Shaping a minibinder for a DUF2624 domain-containing protein

The target, a DUF2624 domain-containing protein from a Bacillota bacterium, or possibly one domain of it, reads: MMNDMYALFISTLTPETAIKLAKKYGVNFTMEEAKIIVPFIKAHKNELKKENKAKLMAEGKKVVAPETYRKIEQLINRVM

The starting design is a minibinder of 90 residues: SEDDELFIELFKRFAKKLPKQMNEEQLEELLEIVKNMPPEEMYEMFRKFVSQYANPKVVEELVNLLKRNAKELRRELIKEIKKQLKKLKA

Modelled complex:
């Protein structure tokens, strides 16, 4: 039940909201970056716990440009 | 503050979608829980839950946001639950 609730919360995520959340932690994503990141997060909505961090980072590296990946690393280090 | 406004916005989006995933019996149970759960128990459940996703500093920031806004968030969730119950009983 709790995991289902988190996945539901993730389903409400938009590129605009993702940019706002990242900026709170000092990371600035462009809209183009957010449009790649948000679908990736939603595709993995049941795997977003800290225990899956290494897997998610490895998969994300394949999907985004190197500069975008570096920004994601910064965000993850600040939040997780 | 901006942090409070963003937190409330995200919660309201969640509160609008959650009841739509539930049947009448589940909604009545959730409504009783939301109306009757002691605040301290609610904060500890939330802390335990978000600890799976965030480091301790961020967890405590989120718990403090919940505490500061608990009355409004509870009111919003109750409103959305009752709205969905009314729809299902019509």
């Amino acid at each position: 039940m709790m995991n289902d609730m988190y996945a539901l919360f993730i389903s409400t995520l938009t590129p605009e909201t993702a940019i706002k959340l990242a900026k709170k932690y000092g990371v600035n994503f462009t809209m183009e970056e957010a449009k790649i990141i948000v679908p990736f997060i939603k595709a993995h909505k049941n795997e977003l716990k800290k225990e899956n961090k290494a897997k998610l980072m490895a998969e994300g590296k394949k999907v985004v440009a190197p500069e975008t990946y570096r920004k994601i690393e910064q965000l993850i280090n600040r939040v997780m | 503050s901006e942090d409070d406004e963003l937190f409330i916005e995200l919660f309201k989006r969640f509160a609008k979608k959650l009841p739509k995933q539930m049947n009448e019996e589940q909604l009545e149970e959730l409504l009783e829980i939301v109306k009757n759960m002691p605040p301290e128990e609610m904060y500890e459940m939330f802390r335990k839950f978000v600890s799976q996703y965030a480091n301790p500093k961020v967890v405590e920031e989120l718990v403090n946001l919940l505490k500061r806004n608990a009355k409004e968030l509870r009111r919003e969730l109750i409103k959305e639950i009752k709205k969905q119950l009314k729809k299902l009983k019509a």

The site is largely helical. The binder's first helix lies against target residues including L8, F9, T12, T17, K20 and L21. Its third helix and the following loop meet the target's Y6 and L48 to K50, while that loop and the fourth helix reach the target's tail around V79. Every structure and binding outcome here is computed, with nothing measured. Each variant is built on the incumbent, the best design so far, and compared with it.

With R to L at position 13, affinity will probably stay put. In the binder's first helix, arginine rests against the target's T12 and hydrogen-bonds to T17. Leucine cannot make that bond and only grazes T12, which suggests the bond is worth little. The incumbent stays.

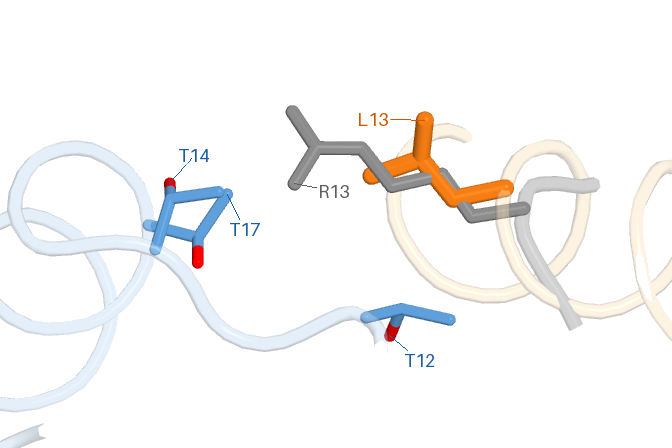
R to L at position 13 beside target T12, T14 and T17, with the old side chain gray, the new one orange and the target's residues blue. Here and below, any dashes link polar atoms that lie close in one sampled model; the text follows the consensus of the predictions, so the two can differ.

A to L at position 54 seems, in the prediction, to help binding. Alanine in this binder loop hardly reaches the target's K50 and V79. Leucine settles against V79, and the binder's Q52 gains packing on target K49. The longer hydrophobic side chain plausibly covers a nonpolar surface that alanine leaves open. This variant becomes the incumbent.

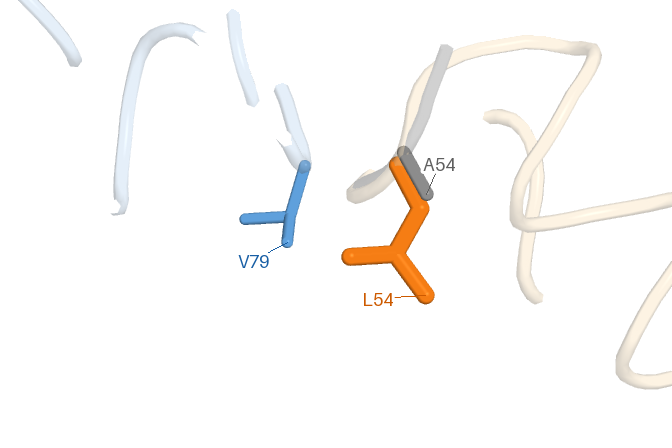
A to L at position 54, with target V79.

The computed verdict on E to K at position 9 is unchanged binding. This first-helix glutamate only brushes the target's K20 in the incumbent, and lysine puts a like charge nearby. The binder's R13 also trades its hydrogen bond to target T17 for one to the T12 backbone. Flexible lysines may simply avoid each other. The replacement is not kept.

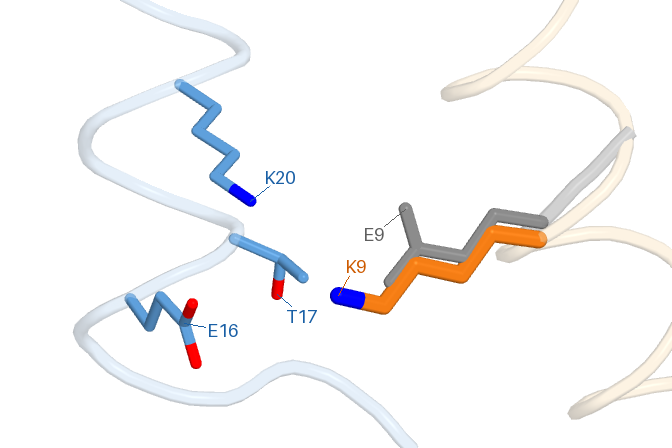
E to K at position 9, with target E16, T17 and K20.

With L to A at position 10, P to E at position 39 and N to S at position 55, affinity will probably decrease. In the first helix, leucine touches the target's F9, T17 and L21, while alanine reaches only F9. In the loop, serine keeps the backbone-to-backbone bond with target V79 but loses asparagine's other bonds to the R78 and V79 backbone, along with its packing on V79. Position 39 makes no lasting target contact either way. Thinner contact at 10 and 55 could explain the loss, but the replacements cannot be separated, and all are dropped.

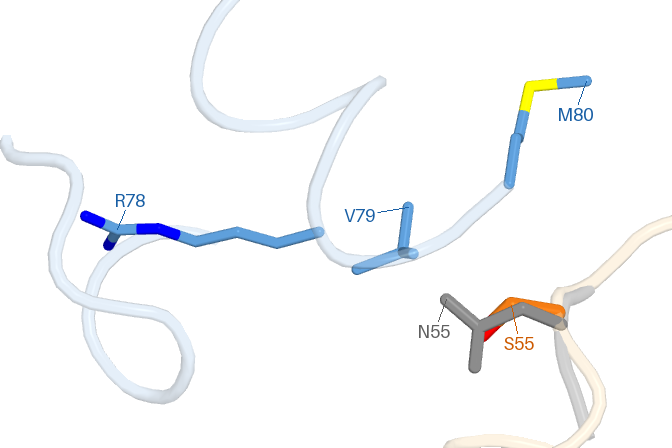
N to S at position 55, with target R78, V79 and M80.

E to K at position 61 looks likely to hurt binding. Glutamate in the binder's fourth helix forms a salt bridge with the target's K24, whereas lysine finds no stable partner. Losing that attraction and bringing a positive charge toward K24 is the likely cost. Glutamate stays.

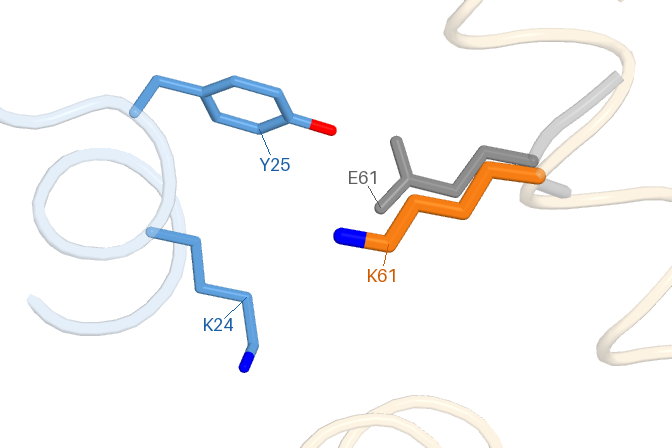
E to K at position 61, with target K24 and Y25.

The verdict on V to L at position 58 is greatly reduced predicted binding. Both side chains pack from the fourth helix against the target's Y25 and V79. With leucine, however, binder L54 loses its packing on V79 and binder L6 leaves target K20, although L54 gains a backbone bond to target K50. Valine may fit so closely that another shape shifts the binder. It is retained.

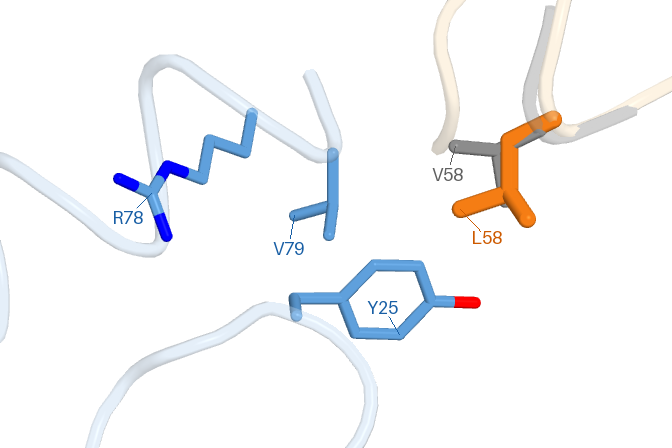
V to L at position 58, with target Y25, R78 and V79.

With V to E at position 58, affinity is expected to fall sharply. Glutamate keeps valine's contacts with target Y25 and V79 and adds a hydrogen bond to Y25. That bond probably cannot repay the cost of lodging a longer, charged group in a hydrophobic spot. The incumbent holds.

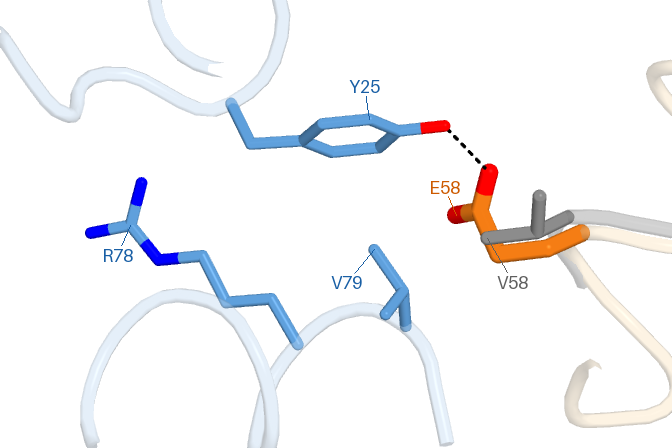
V to E at position 58, with target Y25, R78 and V79.

F to Y at position 49 appears to help modelled binding. Phenylalanine in the third helix lies against the target's M2, M5 and Y6. Tyrosine gives up M2, keeps the other packing and hydrogen-bonds to the backbone of M5 and Y6. Its hydroxyl seems to find polar partners while the ring stays in place. Binder R13 loses its bond to target T17, but this is the new incumbent.

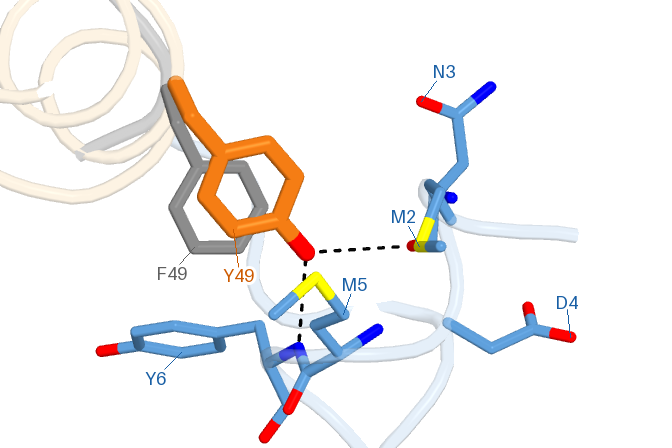
F to Y at position 49, with target M2 through Y6.

The predicted verdict on Y to R at position 53 is reduced binding. This loop tyrosine packs against the target's Y6, L48 and K49. Arginine keeps Y6 and bonds to the L48 backbone, but no longer packs on L48 or K49. Nearby, binder S51 loses its bond to target K50, and binder Q52 lets go of target K49. The ring may brace this whole stretch, and it stays.

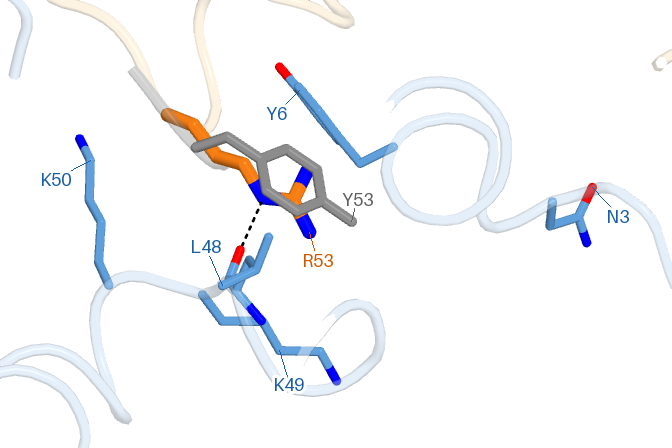
Y to R at position 53, with target Y6, L48, K49 and K50.

With E to L at position 9, Y to F at position 53 and N to D at position 55, affinity will probably hold steady. Position 9 remains at most lightly engaged. Phenylalanine reproduces tyrosine's packing on target Y6, L48 and K49, suggesting that the ring matters more than its hydroxyl. Aspartate keeps the packing and backbone pairing at the target's tail but loses asparagine's other bonds there. Gains and losses could be cancelling, and nothing is carried forward.

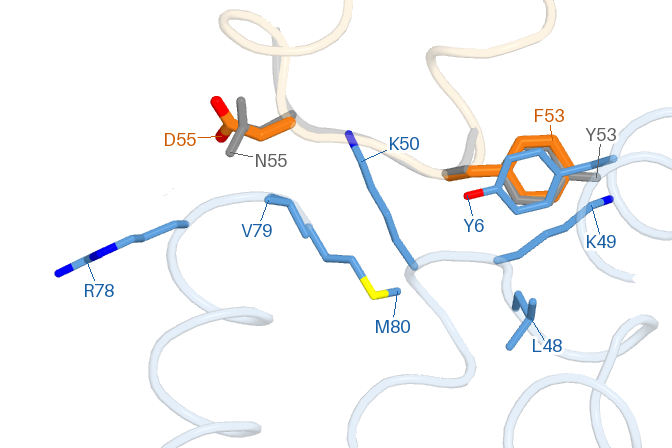
Y to F at position 53 and N to D at position 55, with target Y6, L48 to K50 and R78 to M80.

E to Q at position 9 seems binding-neutral in the model. Glutamate and glutamine both merely skim the target's T17 and K20. As with lysine earlier, giving up the negative charge has no clear effect, so this position appears tolerant. The incumbent is unchanged.

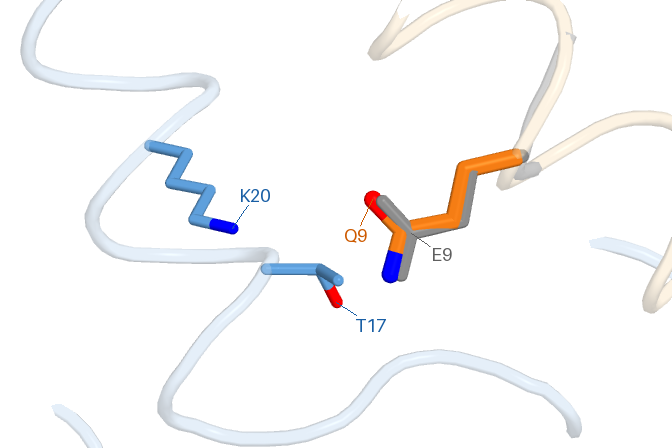
E to Q at position 9, with target T17 and K20.

The computed verdict on Y to H at position 53 is weaker binding. Like arginine, histidine keeps target Y6 and bonds to the L48 backbone while losing the packing on L48 and K49. Binder Q52 again lets go of target K49. A smaller, more polar ring is apparently no substitute for that of tyrosine or phenylalanine. Tyrosine remains.

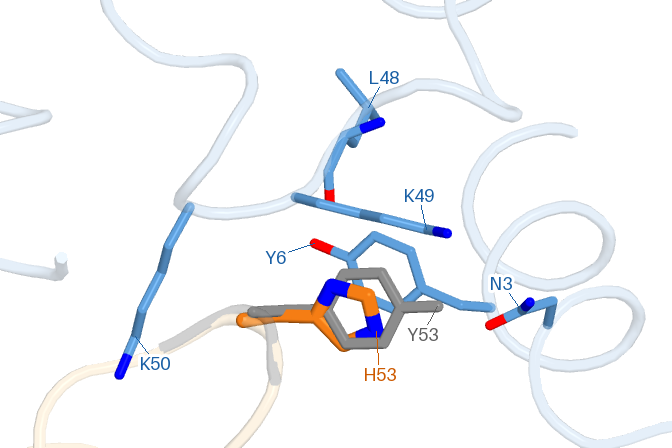
Y to H at position 53, with target Y6, L48, K49 and K50.

With R to L at position 13, now on the current incumbent, affinity should again stay about the same. Arginine has already lost its bond to target T17, and both side chains simply rest on T12. Little seems to separate them, and arginine is kept.

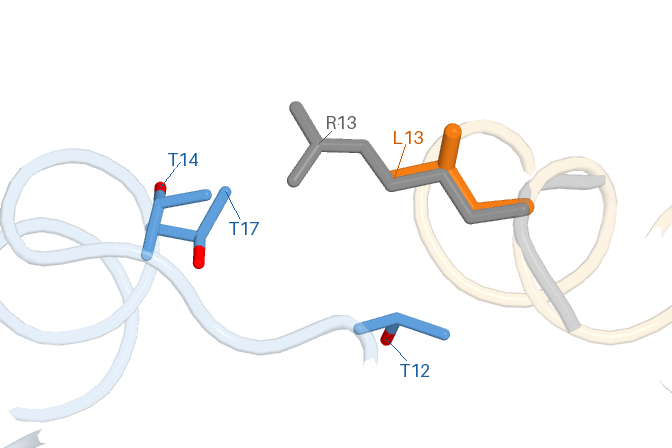
R to L at position 13, with target T12, T14 and T17.

V to F at position 58 is predicted to hurt binding. The ring still contacts target Y25 and V79, but binder E61 loses its salt bridge to target K24 and its hydrogen bond to Y25. Crowding is a plausible cause, though size cannot be the whole story, since the smaller leucine fares worse. Valine stays.

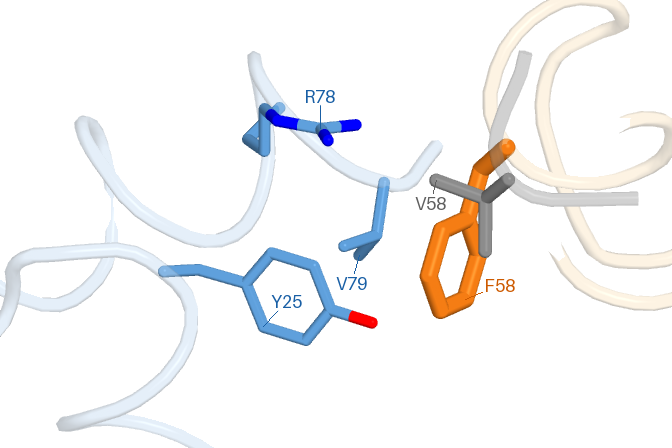
V to F at position 58, with target Y25, R78 and V79.

The verdict on K to Q at position 17, K to E at position 57 and K to R at position 89 is improved predicted binding. In the first helix, glutamine keeps lysine's contact with target T12 but loses L8. Positions 57 and 89, in the fourth helix, have no persistent target contact before or after, and binder N55 loses some hold on the target's tail. The contacts do not explain the gain. A less positive binder may suit this lysine-rich site, but no single replacement can be credited. All three enter the incumbent.

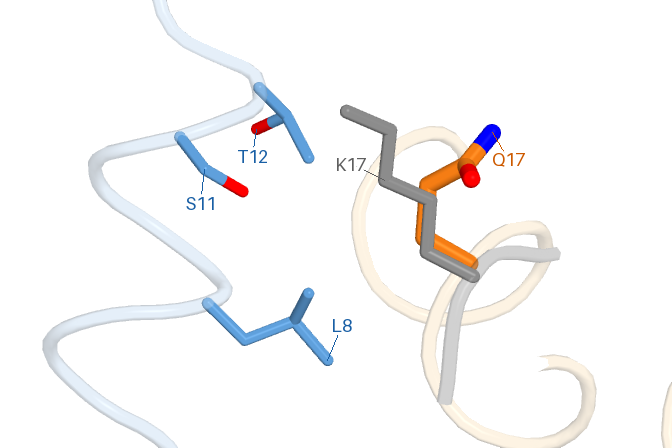
K to Q at position 17, with target L8, S11 and T12.

With Y to F at position 49, L to Q at position 54 and R to K at position 89, affinity will probably drop. Phenylalanine packs on target M2 and Y6 but lacks tyrosine's bonds to the backbone. Glutamine exchanges leucine's packing on target V79 for a hydrogen bond to Y6, and position 89 still makes no steady contact. The result fits the earlier gains at 49 and 54, though it cannot divide the loss between the replacements. None is kept.

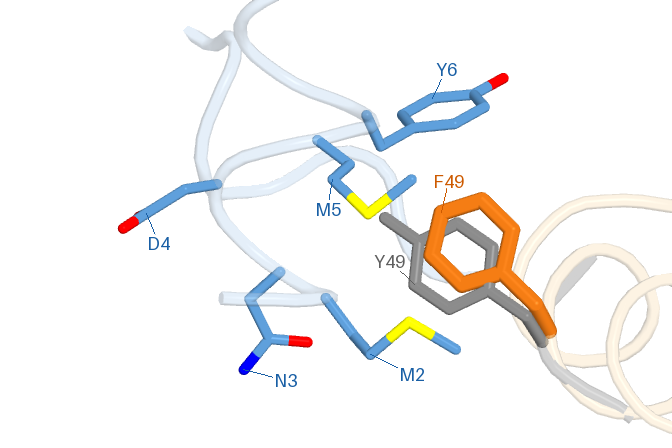
Y to F at position 49, with target M2 through Y6.

L to Y at position 10, S to M at position 51 and L to W at position 54 together seem to hurt modelled binding badly. Tyrosine loses target L21, keeps F9 and T17, reaches T12 and L13, and bonds to the F9 and L13 backbone. Methionine preserves serine's backbone bond to target K50, while tryptophan spreads from V79 onto Y6 and M80. Meanwhile binder E9 loses a salt bridge to target K20, and binder Y49 stops packing on target M5. The added bulk may disturb the fit, though no one replacement can be blamed. The incumbent stands.

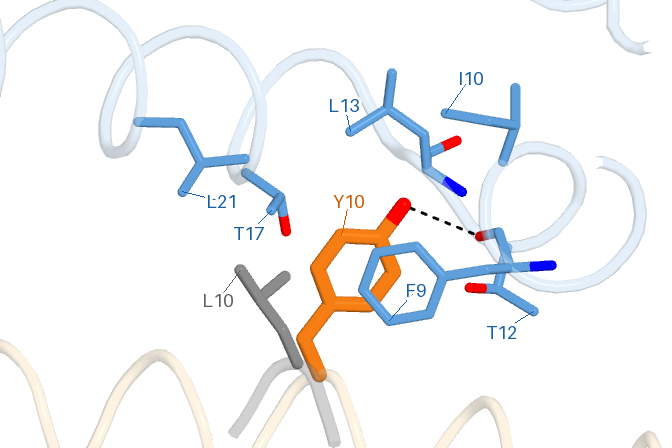
L to Y at position 10, with target F9, T12, L13, T17 and L21.

The best design carries A to L at position 54, F to Y at position 49, K to Q at position 17, K to E at position 57 and K to R at position 89. It is predicted to bind far better than the start, with a confidently modelled interface. Its sequence is: SEDDELFIELFKRFAKQLPKQMNEEQLEELLEIVKNMPPEEMYEMFRKYVSQYLNPEVVEELVNLLKRNAKELRRELIKEIKKQLKKLRA

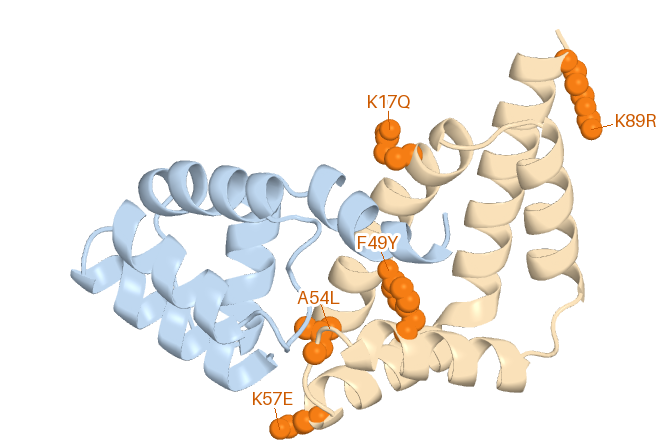
The final complex, with the target pale blue, the binder pale orange and side chains that differ from the start as orange spheres.

For this target, the predictions favor a close fit from the binder's third helix through its fourth. They favor tyrosine at 49 to bond with the target's M5 and Y6 backbone, a large hydrophobic ring at 53 against target Y6, L48 and K49, and leucine at 54 against target V79. Position 58 prefers compact valine against target Y25 and V79, and 61 prefers glutamate opposite target K24. Binder residues 51, 52 and 55 supply backbone bonds around target K50 and V79.

In the first helix, the binder's L6, L10, F14 and L18 provide hydrophobic packing, although only L10 is varied, and never alone. Positions 9 and 13 look forgiving, and the replacements at 17, 57 and 89 are favored only as a group. The predictions argue against arginine or histidine at 53, lysine at 61, larger or charged side chains at 58, and adding bulk at 10, 51 and 54 together.